# Shaping a nanobody against a bacterial DUF2787 protein

A tryptophan, set among leucines on a helix, was the landmark of our site on the target, a bacterial DUF2787 domain-containing protein. Strands and loops carrying histidine, tyrosine and glutamate added a more polar side. Every structure and binding outcome here came from computation, and none was measured.

The target sequence: MSQLTFATSTLPISHKLHDLLNEQFRASSLSSPALEGQLLLVFHFRDKAYSAENGGFHPVEIALSKMADAWHIDYLTEFAYFGHPYPELERCLDFDFQREEFFAAYQGWHPIKGSHEAQSLYQLWEHNFLAYVEMGVFDDITLR

The starting nanobody: EVQLVESGGGLVQAGGSLRLSCVASGIILNDFWLAWYRQPPGNERDWVATILGGLTFYADSVKGRFTVSRDNAKNTLYLQMNSLEPEDTATYYCWDYMLDIWGQGTLVTVSS

Folding the sequences together gives this model.
Amino acid sequence: MSQLTFATSTLPISHKLHDLLNEQFRASSLSSPALEGQLLLVFHFRDKAYSAENGGFHPVEIALSKMADAWHIDYLTEFAYFGHPYPELERCLDFDFQREEFFAAYQGWHPIKGSHEAQSLYQLWEHNFLAYVEMGVFDDITLR
Amino acid sequence: EVQLVESGGGLVQAGGSLRLSCVASGIILNDFWLAWYRQPPGNERDWVATILGGLTFYADSVKGRFTVSRDNAKNTLYLQMNSLEPEDTATYYCWDYMLDIWGQGTLVTVSS
Repeated sequence: MSQLTFATSTLPISHKLHDLLNEQFRASSLSSPALEGQLLLVFHFRDKAYSAENGGFHPVEIALSKMADAWHIDYLTEFAYFGHPYPELERCLDFDFQREEFFAAYQGWHPIKGSHEAQSLYQLWEHNFLAYVEMGVFDDITLR
Repeated sequence: EVQLVESGGGLVQAGGSLRLSCVASGIILNDFWLAWYRQPPGNERDWVATILGGLTFYADSVKGRFTVSRDNAKNTLYLQMNSLEPEDTATYYCWDYMLDIWGQGTLVTVSS
């Protein structure tokens, strides 16, 4: 069974996050040797009960691209419902490694490179995300 | 059963100060993302200030006059409002990332 080998990132991505992604990858049909030409992977973590009216856990998308012999995390994006009177699911927090910036709703894009604040923010976000996964709050996890 | 409770509003003269407080009933406010919004009479809800991790952000209209902060020991989010103007008259709401809901708010009226 195939395993993802990760390149280093400009934020402190933990081995626990890498292990989670590998667990989901190994459980998917995309880990088949017949699909070794795959260059993109997108993980979706969803709480099916999440809605603008009732709240819930925000969906998360994590995208990887393969370059040379390693997988790069391109972004980790969290979405939430915004707007009046018709809330729509939109990006609320985004750590984008292709841009080397993070996005927060209402605050816009901010640099990651050389920012201790961005590192601390990411570590807190990742800690919470992994805790939610472990609690089982995401009842719909897909990979494409 | 869980709700956000804002307090500290009232009537104040222009140039004055107020400190608003926010707590969550029955739970601890999250330590990641908290914000203040306001809704002026007859208008839509506007963003005021945010704590995101260790970072703070402010709307241009309040920058330099308002300070958002959190007291973890008291499980309370604060908004210190200085140099108040009549245009700051609004109902103020706090927002908690985990709850993703709104409370009743606390009314601030700034008289000239």

Numbering is sequential along each chain and follows no antibody scheme. At the start, binder F32 in CDR1 lay against target L93, L121, L124 and that tryptophan, W125. CDR2 reached target Q107 and E117, CDR3 met target Y50 and H58, and the framework leaned on target Y106. A script chose the replacements, building each mutant on the best design so far, the current lead.

## G54S and D100E

Let's talk about G54S in CDR2 and D100E in CDR3. Together they helped predicted binding. Binder G54 had no steady contact, and serine only grazed target E117. Binder D100 had hydrogen-bonded to target Y50; glutamate kept that bond and also bonded to and rested against target H58. Its extra reach may have helped, though neither replacement was tested alone. Both were carried forward.

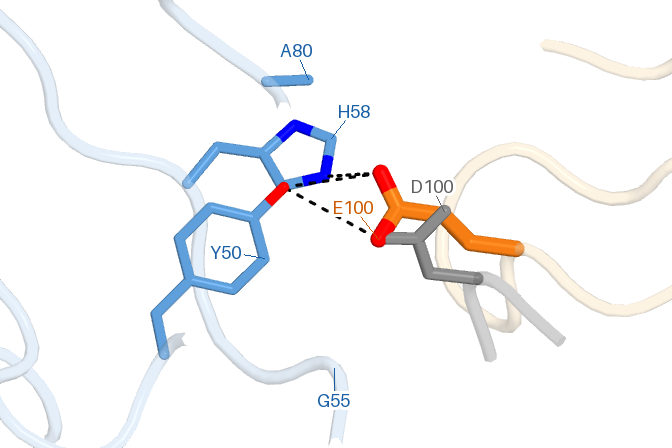
D100E, with the old side chain in gray, the new one in orange, and target Y50, G55, H58 and A80 in blue. Here and below, any dashes link polar atoms that lie close in one sampled model; some don't hold up in repeat predictions, and the text doesn't count them.

## L55V

The L55V mutant was predicted to bind more loosely than the current lead. This CDR2 leucine had rested on target F102 and E117, and with valine the binder could not be placed reliably. Perhaps the shorter side chain fell short of that surface. Leucine stayed.

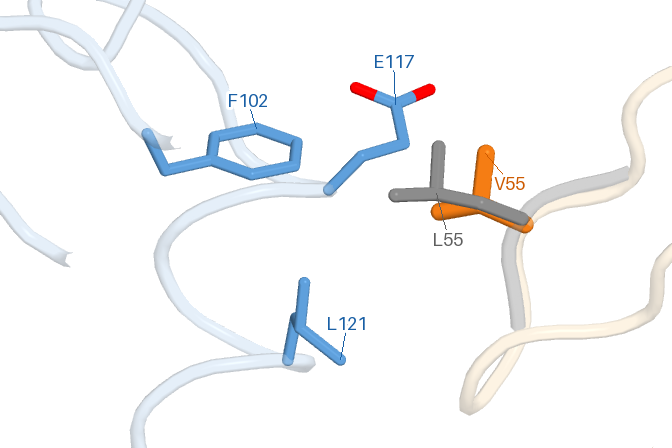
L55V beside target F102, E117 and L121.

## N30S

Computationally, the binder carrying N30S bound more favorably than the current lead. Neither asparagine nor serine at this CDR1 position touched the target consistently, so the contacts did not explain the gain. S30 was kept.

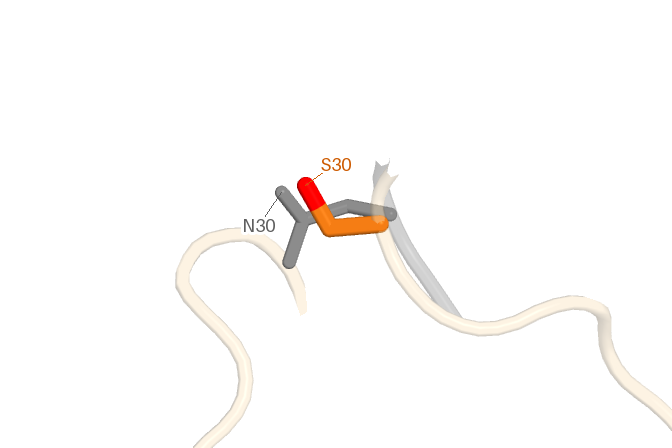
N30S, with no target residue near enough to draw.

## L52I, F57Y and E100V

With L52I, F57Y and E100V, modelled binding came out far weaker. In CDR2, binder L52 had met target L121, and binder F57 had met target Q107 and H110. The mutant had no dependable pose. Valine could not supply the side-chain hydrogen bonds from binder E100 to target Y50 and H58, but any of the replacements could have contributed. All were dropped.

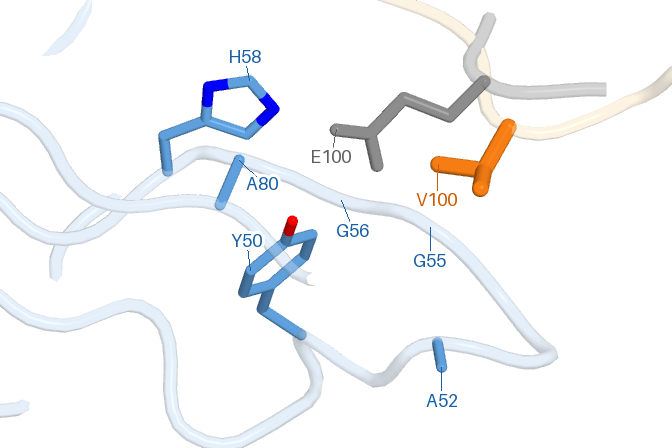
E100V laid onto the earlier design's pose, near target Y50, G55, G56 and H58.

## Y97D

For the Y97D mutant, predicted binding deteriorated sharply. The CDR3 tyrosine had lain against target H58 and E78 and hydrogen-bonded to the latter. Aspartate held no steady contact, and binder M98 also came away from target F57. In this setting, a short acid apparently could not stand in for the ring. The current lead was unchanged.

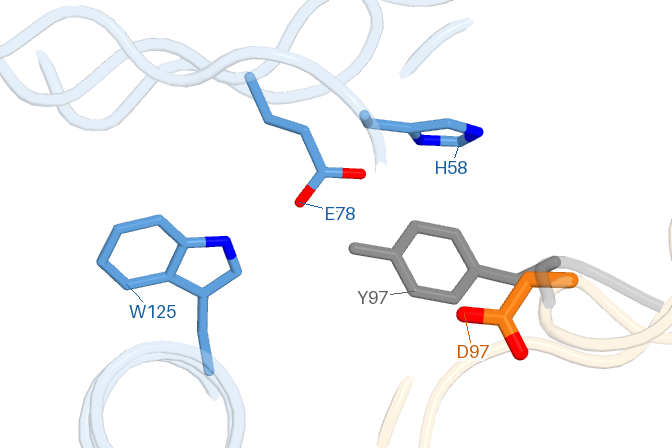
Y97D with target H58, E78 and W125.

## L55W

Now consider L55W, which hurt predicted binding badly. Tryptophan kept the leucine's contacts with target F102 and E117 and added target A118 and L121, yet binder M98 lost its hold on target F57. The bulky ring may have disturbed the wider fit. With valine also unfavorable, leucine seemed well sized for this spot, and it remained.

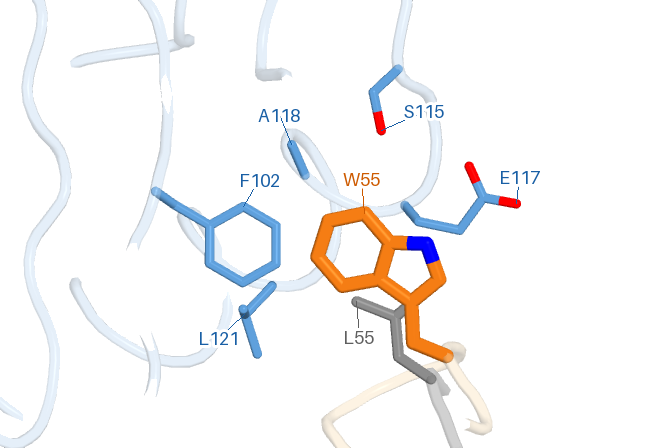
L55W among target F102, E117, A118 and L121.

## W33I and L55K

The mutant with W33I and L55K was computed to bind far more loosely. Binder W33 in CDR1 had covered target C92, L93 and A104, while binder L55 had met target F102 and E117. No reliable pose emerged. Losing a broad ring or bringing a charge beside a phenylalanine might each have been costly. Neither replacement was kept.

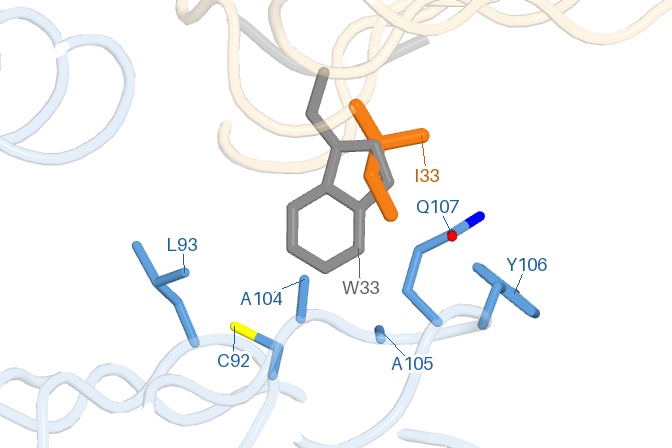
W33I near target C92, L93 and A104 through Q107.

## M98G

In the calculations, the binder carrying M98G bound more favorably than the current lead. The CDR3 methionine had sat against target F57 and Y132, whereas glycine merely brushed target H58.

Elsewhere, binder L29 gained contact with target Y132, the backbone of binder S30 hydrogen-bonded to target N128, and binder Y97 met target Y106. Binder Y37 and W47 left target Y106, and W47 also left target Q107. Removing the side chain may have let the loops settle differently. G98 was carried forward.

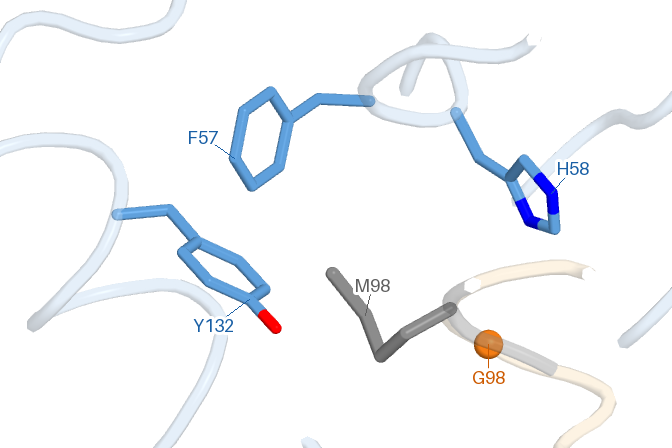
M98G beside target F57, H58 and Y132.

## F32M and S54V

With F32M and S54V, predicted binding came out much weaker. Methionine kept the phenylalanine's contacts with target L121, L124 and W125 but lost target L93, while valine settled against target E117, which serine had only skimmed. Binder W47 and T50 engaged target Q107, but the newly gained contacts of binder L29, S30 and Y97 disappeared. Either replacement could have caused this rearrangement, and both were discarded.

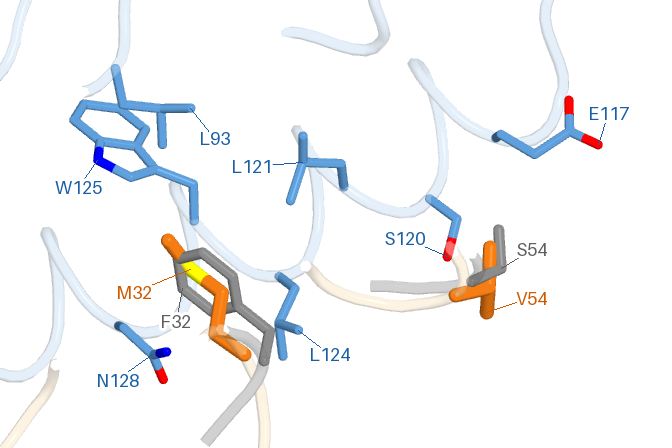
F32M and S54V with target L93, E117, L121, L124 and W125.

## F32L, W33M and F57N

For the mutant combining F32L, W33M and F57N, expected binding fell steeply. Binder F32 and W33 had covered the hydrophobic patch around target L93, and binder F57 had lain on target Q107 and H110. With these rings gone, no trustworthy pose remained to show which loss mattered. The current lead stood.

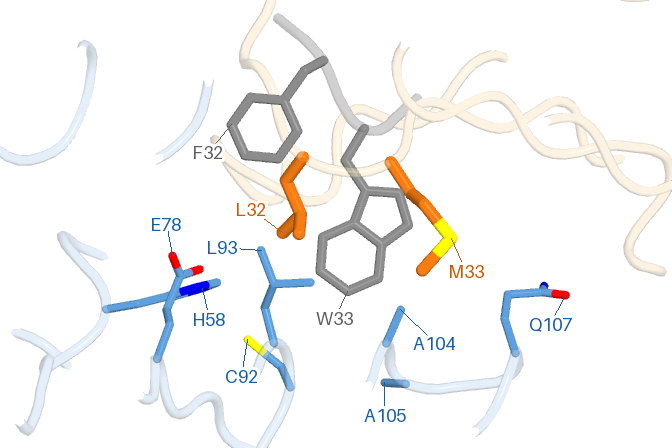
F32L and W33M laid onto the earlier design's pose, with target H58, E78, C92, L93 and A104.

## W33M

Let's take W33M alone. It greatly hurt predicted binding. The tryptophan had spanned target C92, L93, A104 and A105, and the methionine mutant could not be positioned with confidence. This lead apparently relied on the broad ring, which stayed.

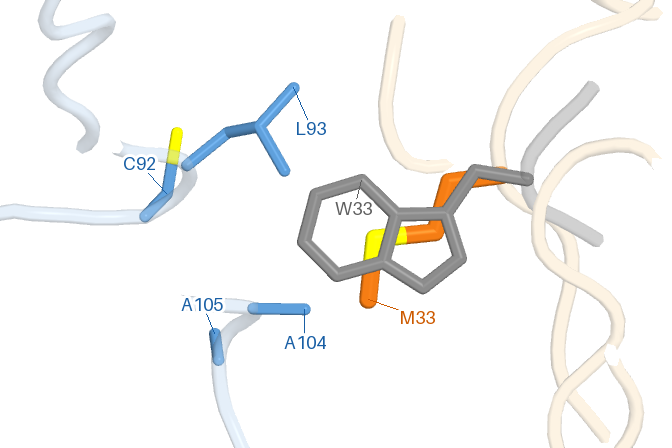
W33M against target C92, L93, A104 and A105.

## W33M and L55W

Pairing W33M with L55W gave a binder predicted to be far looser than the current lead. The original side chains had met the target around L93 and F102 respectively, and the mutant's placement was uncertain. Each replacement had been unfavorable alone, and combining them brought no rescue. Neither was retained.

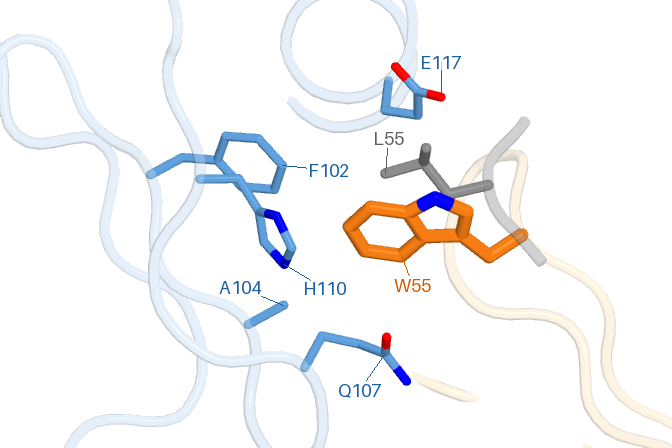
L55W near target F102, Q107, H110 and E117.

## I28Y, T50R and L99S

Computationally, the binder carrying I28Y, T50R and L99S bound much less favorably. Binder I28 in CDR1 had rested on target M135, while binder T50 in CDR2 and L99 in CDR3 had lightly touched target Q107 and Y132 respectively. With every CDR altered and no reliable pose, the cause stayed unresolved. The mutant was set aside.

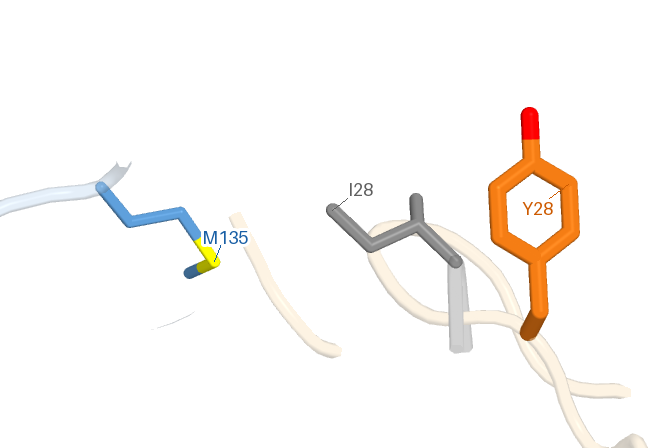
I28Y beside target M135.

## F32L, W33M and Y97D

With F32L, W33M and Y97D, modelled binding came out far stronger than for the current lead. Leucine preserved the phenylalanine's contacts with target L93, L121, L124 and W125. Of the tryptophan's partners, methionine kept only target L93. Binder Y97 had leaned on target Y106; aspartate instead hydrogen-bonded to target H58 through backbone and side chain, despite sitting near the like charge of target E78.

The pose shifted as well. Binder D31 bonded to target N128, and binder Y37 bonded to and lay against target Y106. Binder L29, S30 and L55 let go of target Y132, N128 and F102 respectively.

Remember that W33M alone, Y97D on an earlier lead, and F32L with W33M and F57N had all fared very poorly. Perhaps shrinking this particular set of rings together allowed a new seating. The whole combination was carried forward.

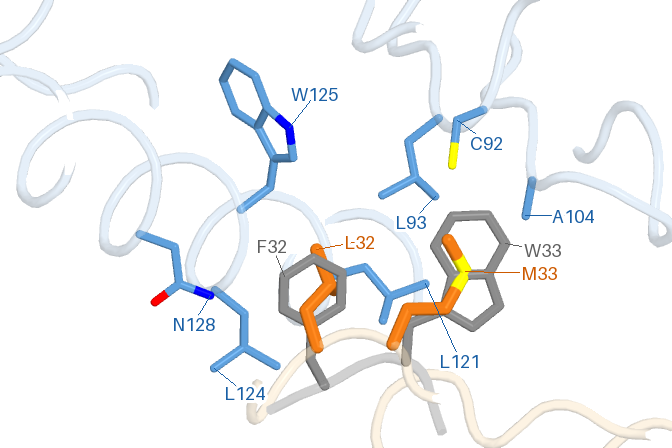
F32L and W33M with target C92, L93, L121, L124 and W125.

## D31L, G98H and L99Y

For the mutant with D31L, G98H and L99Y, predicted binding deteriorated greatly. Leucine could not reproduce the hydrogen bond from binder D31 in CDR1 to target N128. Binder G98 had skimmed target G56, F57, H58 and Y132, and binder L99 had pressed on target G56 and F57, so larger rings may have crowded that loop. No dependable pose distinguished these explanations, and nothing was kept.

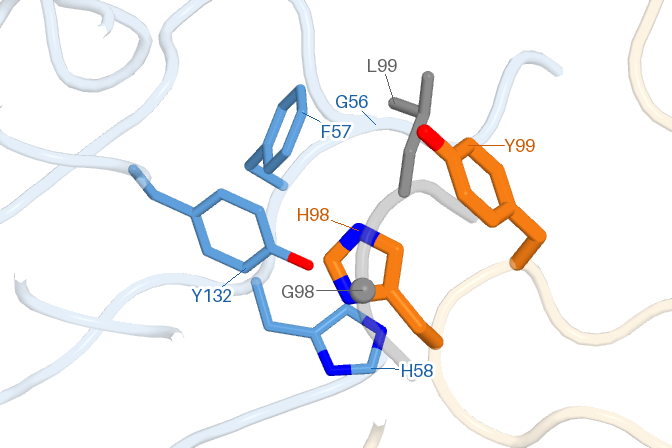
G98H and L99Y near target G56, F57, H58 and Y132.

## D31K and L99R

Let's turn to D31K and L99R, which severely hurt computed binding. Long, positive side chains replaced the acid bonded to target N128 and the leucine lying on target G56 and F57. Either could have spoiled the fit, but the binder's position was too uncertain to tell. Both were dropped.

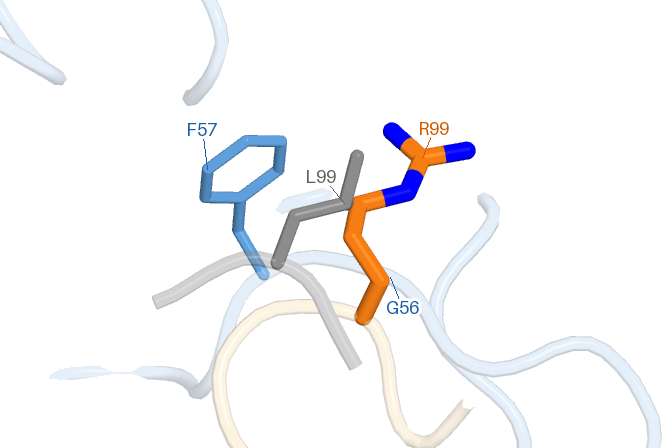
L99R beside target G56 and F57.

## S54A and D96W

The mutant with S54A and D96W was predicted to bind much more loosely. Binder S54 had grazed target E117, and binder D96 in CDR3 had grazed target H58; neither successor made steady contact. The damage may have been indirect: binder D31 lost its bond to target N128 and binder D97 its backbone bond to target H58, although the backbone of binder S30 regained target N128. The current lead stayed.

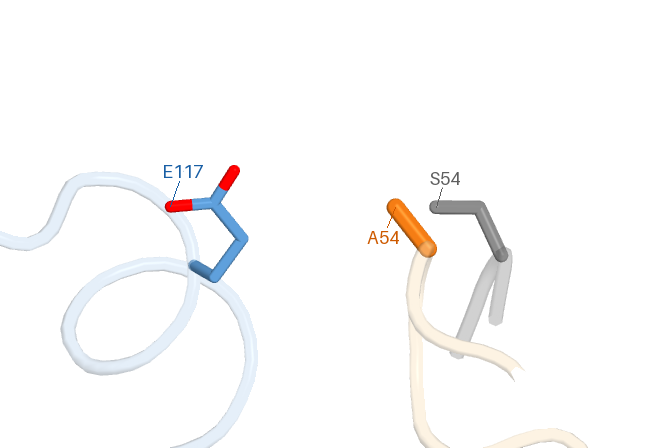
S54A next to target E117.

## D31R

In the calculations, the binder carrying D31R bound far less favorably. Aspartate had hydrogen-bonded to target N128, and arginine left no convincing pose. This lone replacement suggested that a short acid suited the position, consistent with the leucine and lysine mutants. D31 was retained.

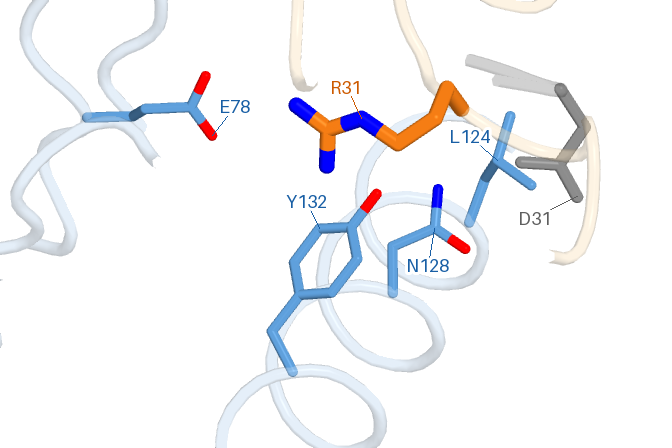
D31R with target E78, L124, N128 and Y132.

## The resulting design

The best design carried N30S, F32L, W33M, G54S, Y97D, M98G and D100E. Its predicted binding was far better than the starting nanobody's, and its interface was modelled with confidence.

Its sequence: EVQLVESGGGLVQAGGSLRLSCVASGIILSDLMLAWYRQPPGNERDWVATILGSLTFYADSVKGRFTVSRDNAKNTLYLQMNSLEPEDTATYYCWDDGLEIWGQGTLVTVSS

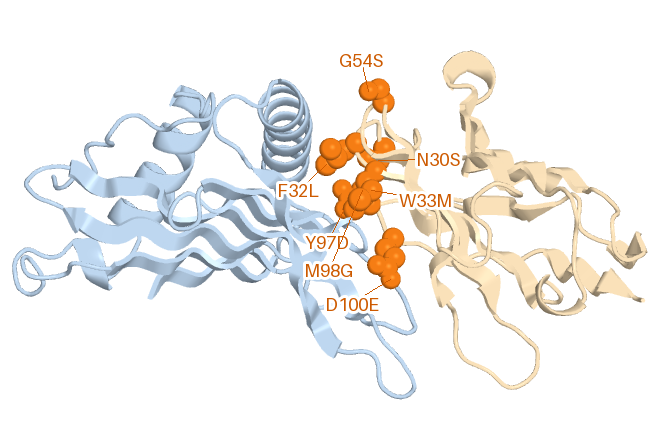
The whole final complex, with the target pale blue, the binder pale orange, and side chains that differ from the start as orange spheres.

## What this target wanted

The predictions favored a hydrophobic center, with binder L32 against target L93, L121, L124 and W125, binder M33 on target L93, and binder L52 on target L121. Binder aromatics flanked it: Y37 and W47 on target Y106, F57 on target Q107, and W95 on target H58 and C92.

They also favored a design with acidic hydrogen-bond partners: binder D31 for target N128, binder D97 for target H58, and binder E100 for target Y50 and H58. Glycine did better than methionine at binder position 98, next to where binder L99 came to rest on target G56 and F57. At binder position 55, leucine outperformed valine and tryptophan.

The predictions argued against arginine at binder position 31 and, less certainly because those replacements came in groups, against added bulk at binder positions 96, 98 and 99. Above all, they favored binder L32, M33 and D97 as a set: introduced singly, W33M and Y97D had each sharply weakened predicted binding.